# Fitting a helical minibinder to a bacterial repeat protein

The target is a bacterial tetratricopeptide repeat group 5 domain-containing protein: MEWRVRMAAVWAEADRLEGAEFVRRVDELAAERPDDPLALFEQGGSRDSTGDEAGAERFYRAALAAGLPADERAQCVIQLASTVRNLGRPEESLELLREEFEGRPDSPYADAGVAFAALALVDLGRPVEAVAALLHALTPHLPRYHRSVPAYADALLER

The starting design is an 81-residue minibinder: MSEEEEEEEEEEEEEEEAFIRNLKDLLEEILEEIKEKLKNLDDSDSSSRRPALKKIFLEAAEEVFEKVIEELEKEEKELEN

Predicted complex (target, then binder):
Amino acid sequence: MEWRVRMAAVWAEADRLEGAEFVRRVDELAAERPDDPLALFEQGGSRDSTGDEAGAERFYRAALAAGLPADERAQCVIQLASTVRNLGRPEESLELLREEFEGRPDSPYADAGVAFAALALVDLGRPVEAVAALLHALTPHLPRYHRSVPAYADALLER
Amino acid sequence: MSEEEEEEEEEEEEEEEAFIRNLKDLLEEILEEIKEKLKNLDDSDSSSRRPALKKIFLEAAEEVFEKVIEELEKEEKELEN
Repeated sequence: MEWRVRMAAVWAEADRLEGAEFVRRVDELAAERPDDPLALFEQGGSRDSTGDEAGAERFYRAALAAGLPADERAQCVIQLASTVRNLGRPEESLELLREEFEGRPDSPYADAGVAFAALALVDLGRPVEAVAALLHALTPHLPRYHRSVPAYADALLER
Repeated sequence: MSEEEEEEEEEEEEEEEAFIRNLKDLLEEILEEIKEKLKNLDDSDSSSRRPALKKIFLEAAEEVFEKVIEELEKEEKELEN
């Protein structure tokens, strides 16, 4: 708990720090817990937020390999998929999301998984599939259209 | 090309134009709802994980809709020319 509070404080200062200084402060805290999957995940996130996507990918994969708890694993997979897509690998991004979320429809992160998969689908030239999936995932979040939007999404896929 | 084939091709182009326009209009309307939701999340500023999760989802959805709307606008212009 104390370590997590200190890490959150570093993130609260992220906008005020130069990127290299922010990464260094995250790394100093992570070094207190070598091989901790949560620390590895934070090291990936700090690099991702400061434009080092290649470094972020390495740390996210190390965190997954070290064994993240289910909620943090889902978050890490979403961030890894986003990073991998930004590095020009949308097919791999889509596969990462499918592996995490297929079979887990009740995950609190399932809707975010759909949205990031839709981003990969757009990059792959499959925008109708992307929109249809997102319309279904968005329906519970809309103030209205709870019948018409899902019906339209289904009609899109039949074209 | 027979006259019948030309009429069928012209009708298919009109249907495609209507489809693109209708889809773009729907996405634009939903995009406005997404942006309003995101504005309200920022105004409520919370350290709760659930608001952060909804924000992550809505920001990704916003990006998808913006990209697809842009592509549909290009297709709409090409069909008009």

The site is largely helical and hydrophobic. Binder helix 1 runs past target V131, Y145, Y152 and L156, while helix 2 covers target A112, A115, L119, L134 and L138. Every structure and binding effect here is computed, not measured. Each trial mutates the incumbent, the best design so far.

## A61W

How does A61W change predicted binding? It erodes it severely. In helix 2, A61 rests on target L134 and L138. Tryptophan also reaches target A115, but binder I34 and F57 both lose L138, suggesting that the bulky ring crowds its neighbours out. The mutation is dropped.

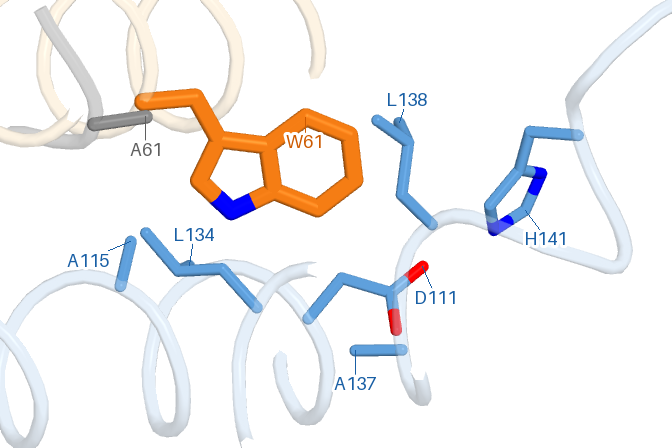
A61W, with the old side chain in gray, the new one in orange, and target residues including A115, L134 and L138 in blue. Each close-up shows one of several predicted models, with close polar atoms joined by dashes; the description keeps to bonds found in a majority of the models.

## F57M+E63D

Keep or toss F57M+E63D? Toss; predicted binding worsens. In helix 2, F57 spans target D111, A112, A115, A137, L138 and H141. Methionine gives up A115 and A137, while D63 keeps the glutamate's contact with target L119. Losing the ring is a plausible cause, though the mutations are not separated.

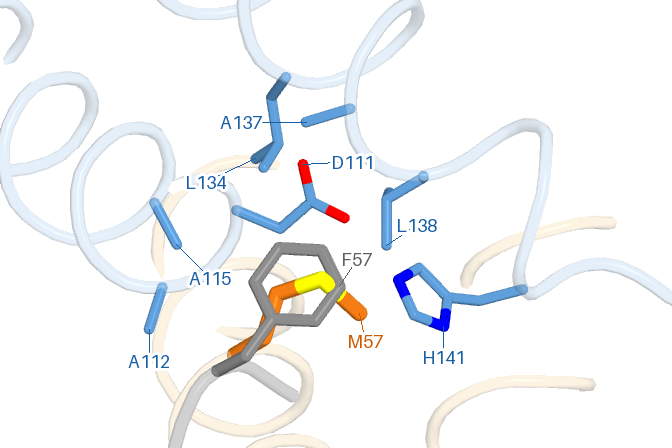
F57M near target A112, A115, A137, L138 and H141.

## F57Y

Before F57Y goes on the order sheet, is it expected to hurt binding? Yes, modelled binding suffers, so F57 stays. Tyrosine keeps the ring but loses target A137 and H141. This mostly nonpolar pocket may have little room for a hydroxyl.

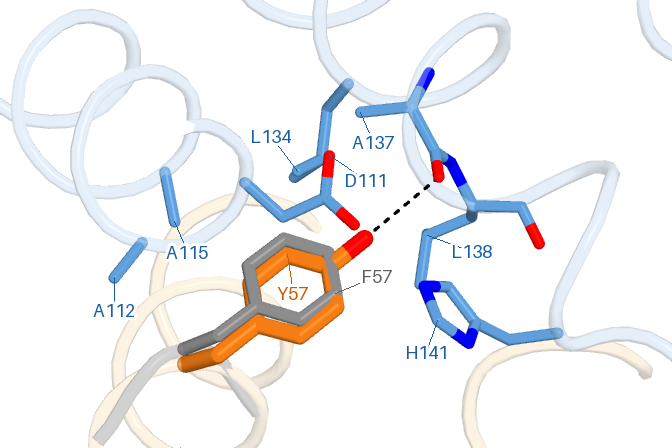
F57Y near target A115, A137, L138 and H141.

## V64S

Is the predicted effect of V64S on affinity positive, negative or null? Negative, and it is discarded. In helix 2, V64 nestles against target A118, L119 and L134. Serine only grazes them, and is probably too small and polar for this greasy patch.

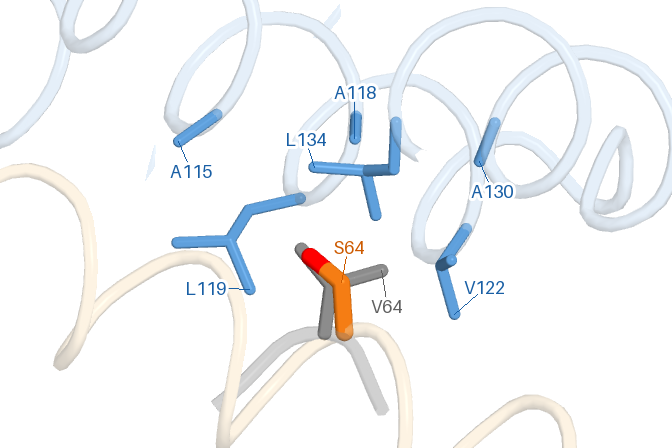
V64S near target A118, L119 and L134.

## V64I

Compared with the incumbent, does V64I improve predicted binding? No, it declines, so V64 stays. Isoleucine keeps valine's partners and adds target V122, but binder K67 loses V122 and L27 loses target V131. Together with the serine result, this suggests a space closely matched to valine.

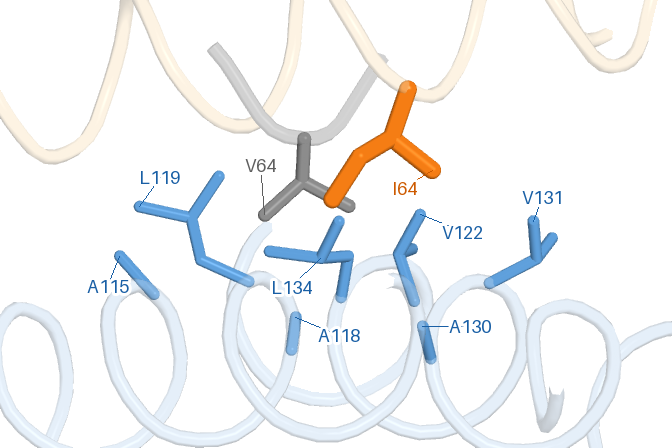
V64I near target A118, L119, V122 and L134.

## E29F+E63D

What does E29F+E63D do to computed binding? It leaves it about as is. In helix 1, F29 gives up the glutamate's hydrogen bond to target Y145 but still lies against that ring, and D63 retains target L119. Neither is adopted. The tolerance of E63D here points toward F57M as the likelier cause of the earlier decline.

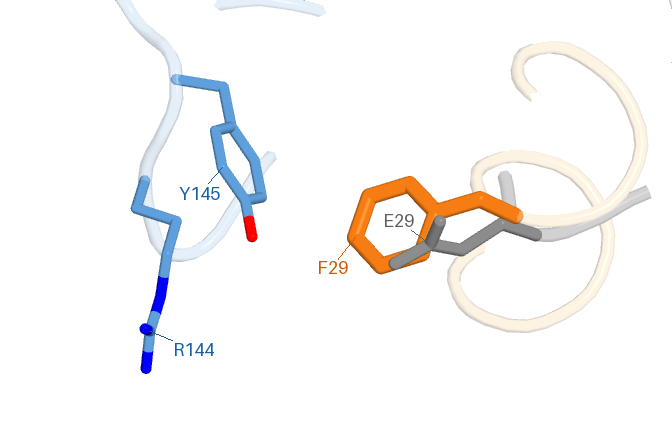
E29F beside target R144 and Y145.

## R49S

Is R49S one to keep or toss? Either; predicted binding is essentially unaffected, so the incumbent stands. In this comparison, neither arginine nor serine at this loop position makes a lasting contact with the target.

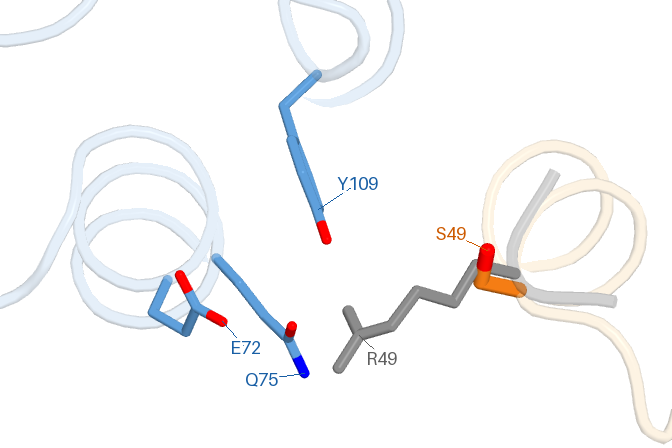
R49S with target E72, Q75 and Y109.

## L53I

Would ordering L53I be expected to harm binding? No, it is predicted to help, and it joins the incumbent. Both side chains at this helix 2 position lie against target P108 and Y109. Isoleucine's branching may fit more snugly, but the unchanged contacts do not explain the gain.

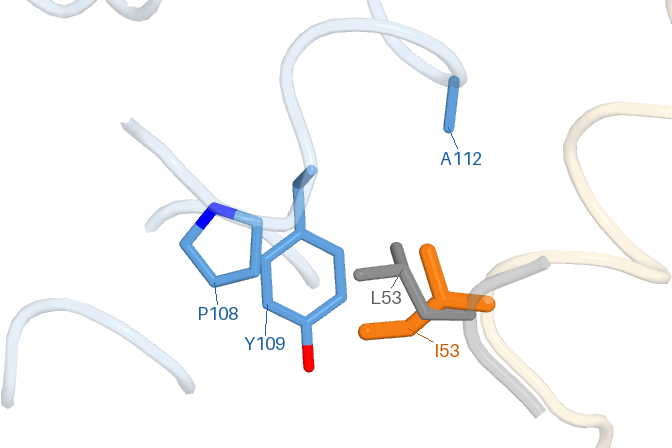
L53I near target P108, Y109 and A112.

## A61P

Is the modelled effect of A61P positive, negative or null? Strongly negative, so A61 stays. Proline scarcely reaches alanine's partners, target L134 and L138, and binder F65 loses L138. Lacking a backbone NH, proline probably distorts helix 2. Given the tryptophan result too, this position seems to need a small, helix-friendly residue.

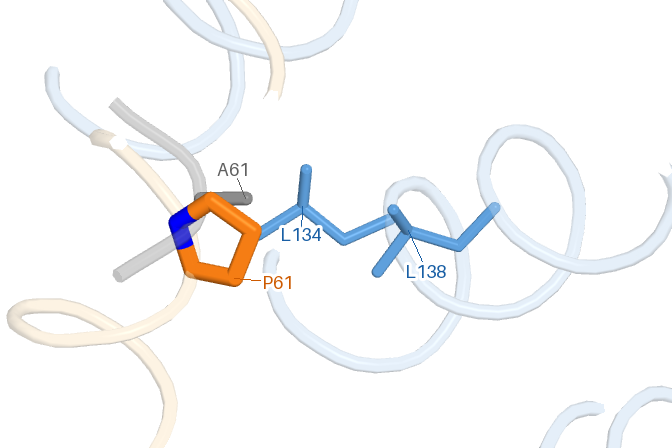
A61P beside target L134 and L138.

## L26Y

Does L26Y improve on the incumbent's predicted binding? Yes, and it is carried forward. In helix 1, L26 touches target Y152, whereas tyrosine bridges Y152 and L135. Binder I30 also gains L135, and K37 gains target H141. The larger ring probably fills space that leucine leaves open.

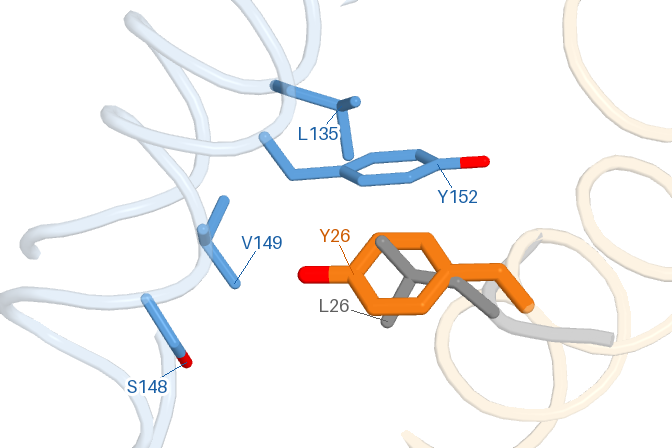
L26Y near target L135, V149 and Y152.

## E33W+F57R

How does E33W+F57R alter predicted binding? It erodes it sharply, and both mutations are dropped. In helix 1, W33 trades a salt bridge with target R144 for packing on H141 and L142, keeping P143. R57 forms a salt bridge with target D111 and a hydrogen bond to H141, but abandons A115, L134, A137 and L138. The new polar bonds probably cannot replace that hydrophobic packing, although W33 may share the blame.

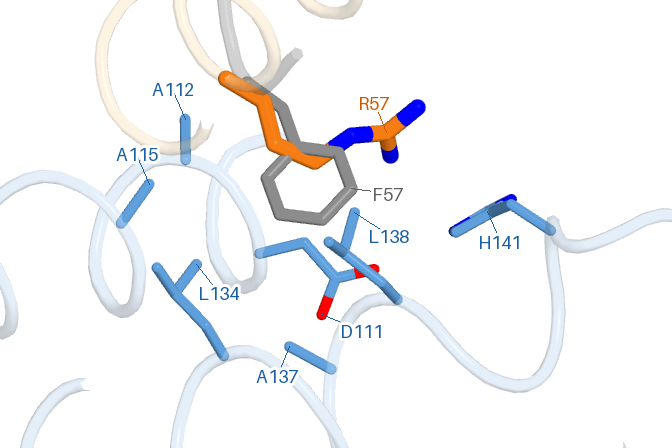
F57R near target D111, A115, L134, L138 and H141.

## I30M+K37I

Keep or toss I30M+K37I? Keep; predicted binding improves, and the incumbent takes both helix 1 mutations. M30 retains isoleucine's contact with target L135 and extends to V149. I37 loses lysine's hydrogen bond to the backbone of target H141, and only brushes H141 and L142. Methionine's longer nonpolar reach is an appealing explanation, but neither mutation is tried alone.

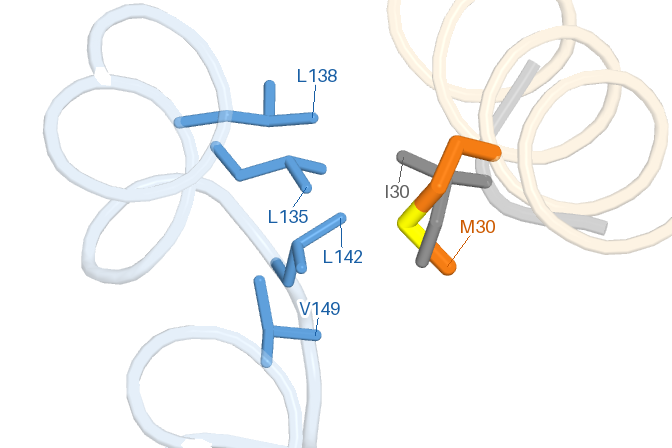
I30M near target L135, L138, L142 and V149.

## A60T

Before A60T is ordered, is it predicted to hurt binding? No, it is essentially neutral, and A60 stays. In helix 2, threonine adds target L119 to alanine's partners, A115 and F116. Meanwhile, binder F65 loses target L138 and K67 loses its salt bridge with target D123, so gains and losses may cancel.

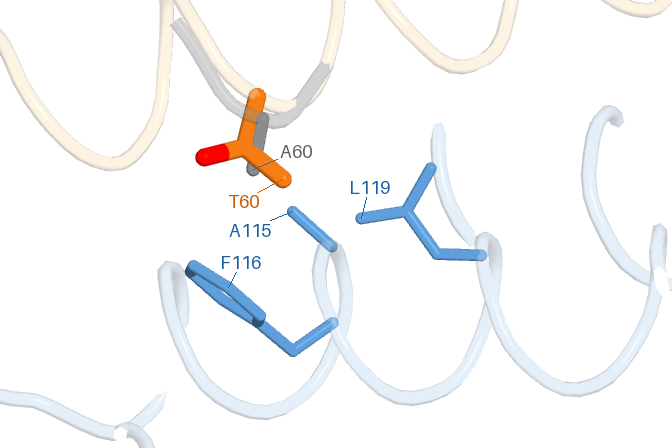
A60T beside target A115, F116 and L119.

## E29V

Is the computed effect of E29V on affinity positive, negative or null? Null, and it is not adopted. In the current incumbent, E29 has no steady hold on the target, and neither does valine. Binder M30 and E33 pick up target Y145 without apparent benefit.

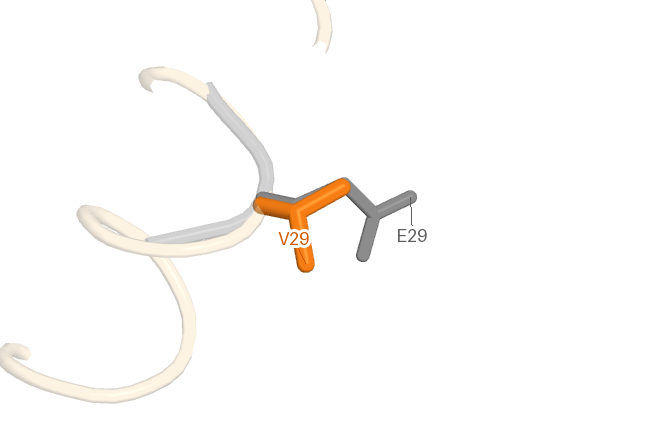
E29V, with no target residue close enough to be drawn.

## N22D+E71I

Does the N22D+E71I version outdo the incumbent in predicted binding? No, the two are on a par, so the incumbent remains. Before and after mutation, position 22 in helix 1 merely skims target Y152, and position 71 in helix 2 skims target V122 and P127. Both seem too peripheral for charge to matter much.

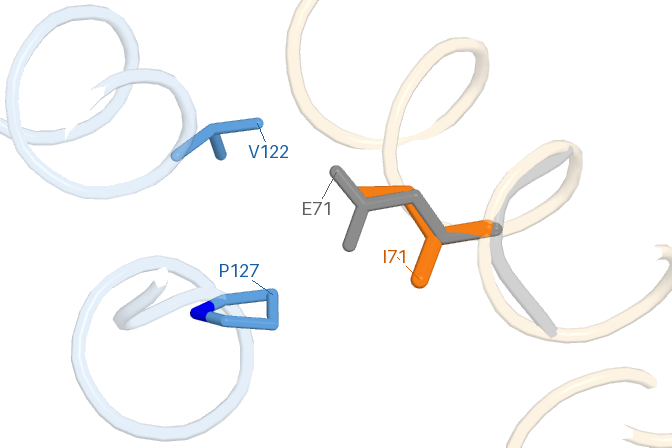
E71I near target V122 and P127.

## E32A+E71I

What does E32A+E71I do to modelled binding? It leaves it much the same, and neither mutation is kept. Position 32 in helix 1 has no consistent target partner as glutamate or alanine. I71 again only grazes target V122 and P127, probably burying too little surface to help.

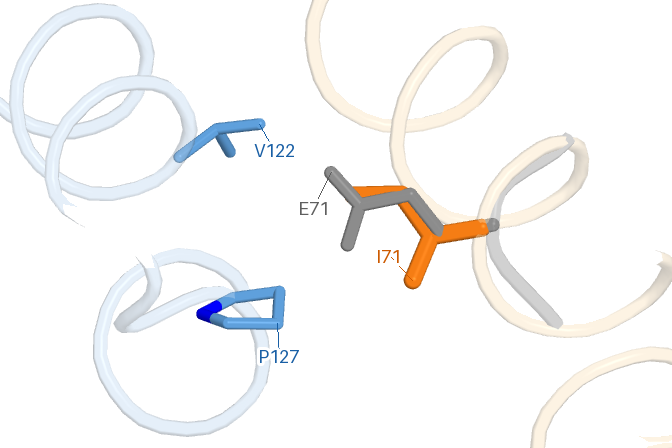
E71I, from E32A+E71I, near target V122 and P127.

## K55I

Should K55I be kept or tossed? Either; predicted binding hardly moves, and K55 stays. Neither side chain at this helix 2 position steadily touches the target, so the added hydrophobic surface has no partner there.

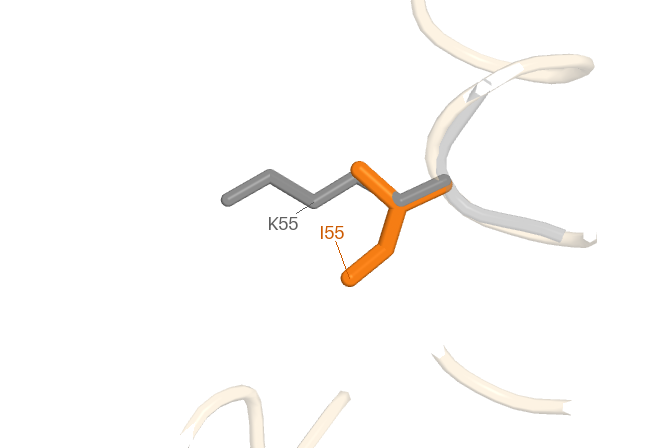
K55I, with no target residue near enough to be shown.

## I34V

If I34V goes on the order sheet, is binding expected to suffer? No, it is predicted to be about neutral, and I34 stays. In helix 1, valine still reaches target L138, so isoleucine's extra carbon appears dispensable.

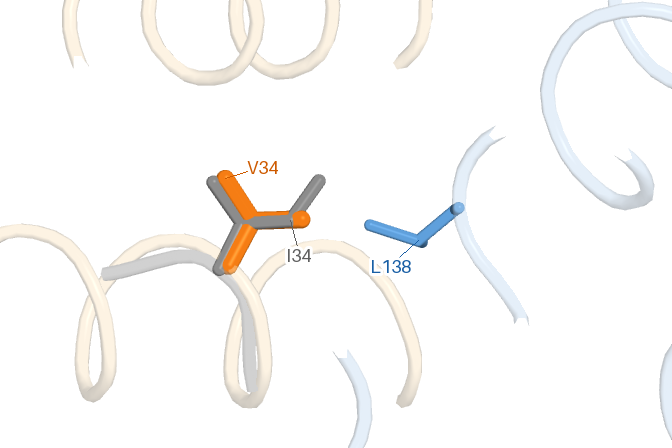
I34V beside target L138.

## What this target wants

The best design carries L26Y+I30M+K37I+L53I and is predicted to bind far better than the start, with a confidently modelled interface: MSEEEEEEEEEEEEEEEAFIRNLKDYLEEMLEEIKEILKNLDDSDSSSRRPAIKKIFLEAAEEVFEKVIEELEKEEKELEN

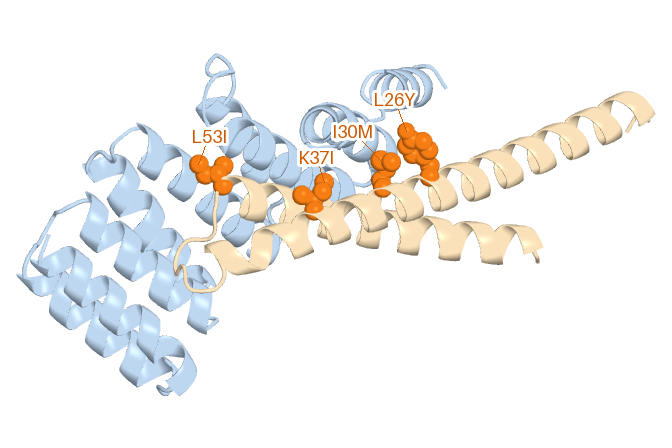
The final complex, with the target in pale blue, the binder in pale orange, and side chains that differ from the start as orange spheres.

The predictions favor closely fitted hydrophobic side chains on binder helix 2. They prefer phenylalanine at 57, in the pocket lined by target A115, L134, A137, L138 and H141. Alanine suits 61 beside target L134, valine suits 64 against target A118, L119 and L134, and isoleucine beats leucine at 53 against target P108 and Y109.

On helix 1, they favor greater reach: tyrosine at 26, bridging target L135 and Y152, and methionine at 30, touching target L135 and V149, though M30 is only tested alongside I37. Position 34 accepts isoleucine or valine against target L138. Binder F19, L23, L27, F65 and V68 add nonpolar packing, and salt bridges join binder E16 to target R159 and binder K67 to target D123, but none of these positions is varied.

The predictions argue against bulk or proline at 61, against serine or isoleucine at 64, and against replacing F57, even with tyrosine. The mutations tried at binder positions 22, 29, 32, 49, 55, 60 and 71 bring no computed benefit, and extra hydrophobicity seems to pay only where the target offers a surface that fits it.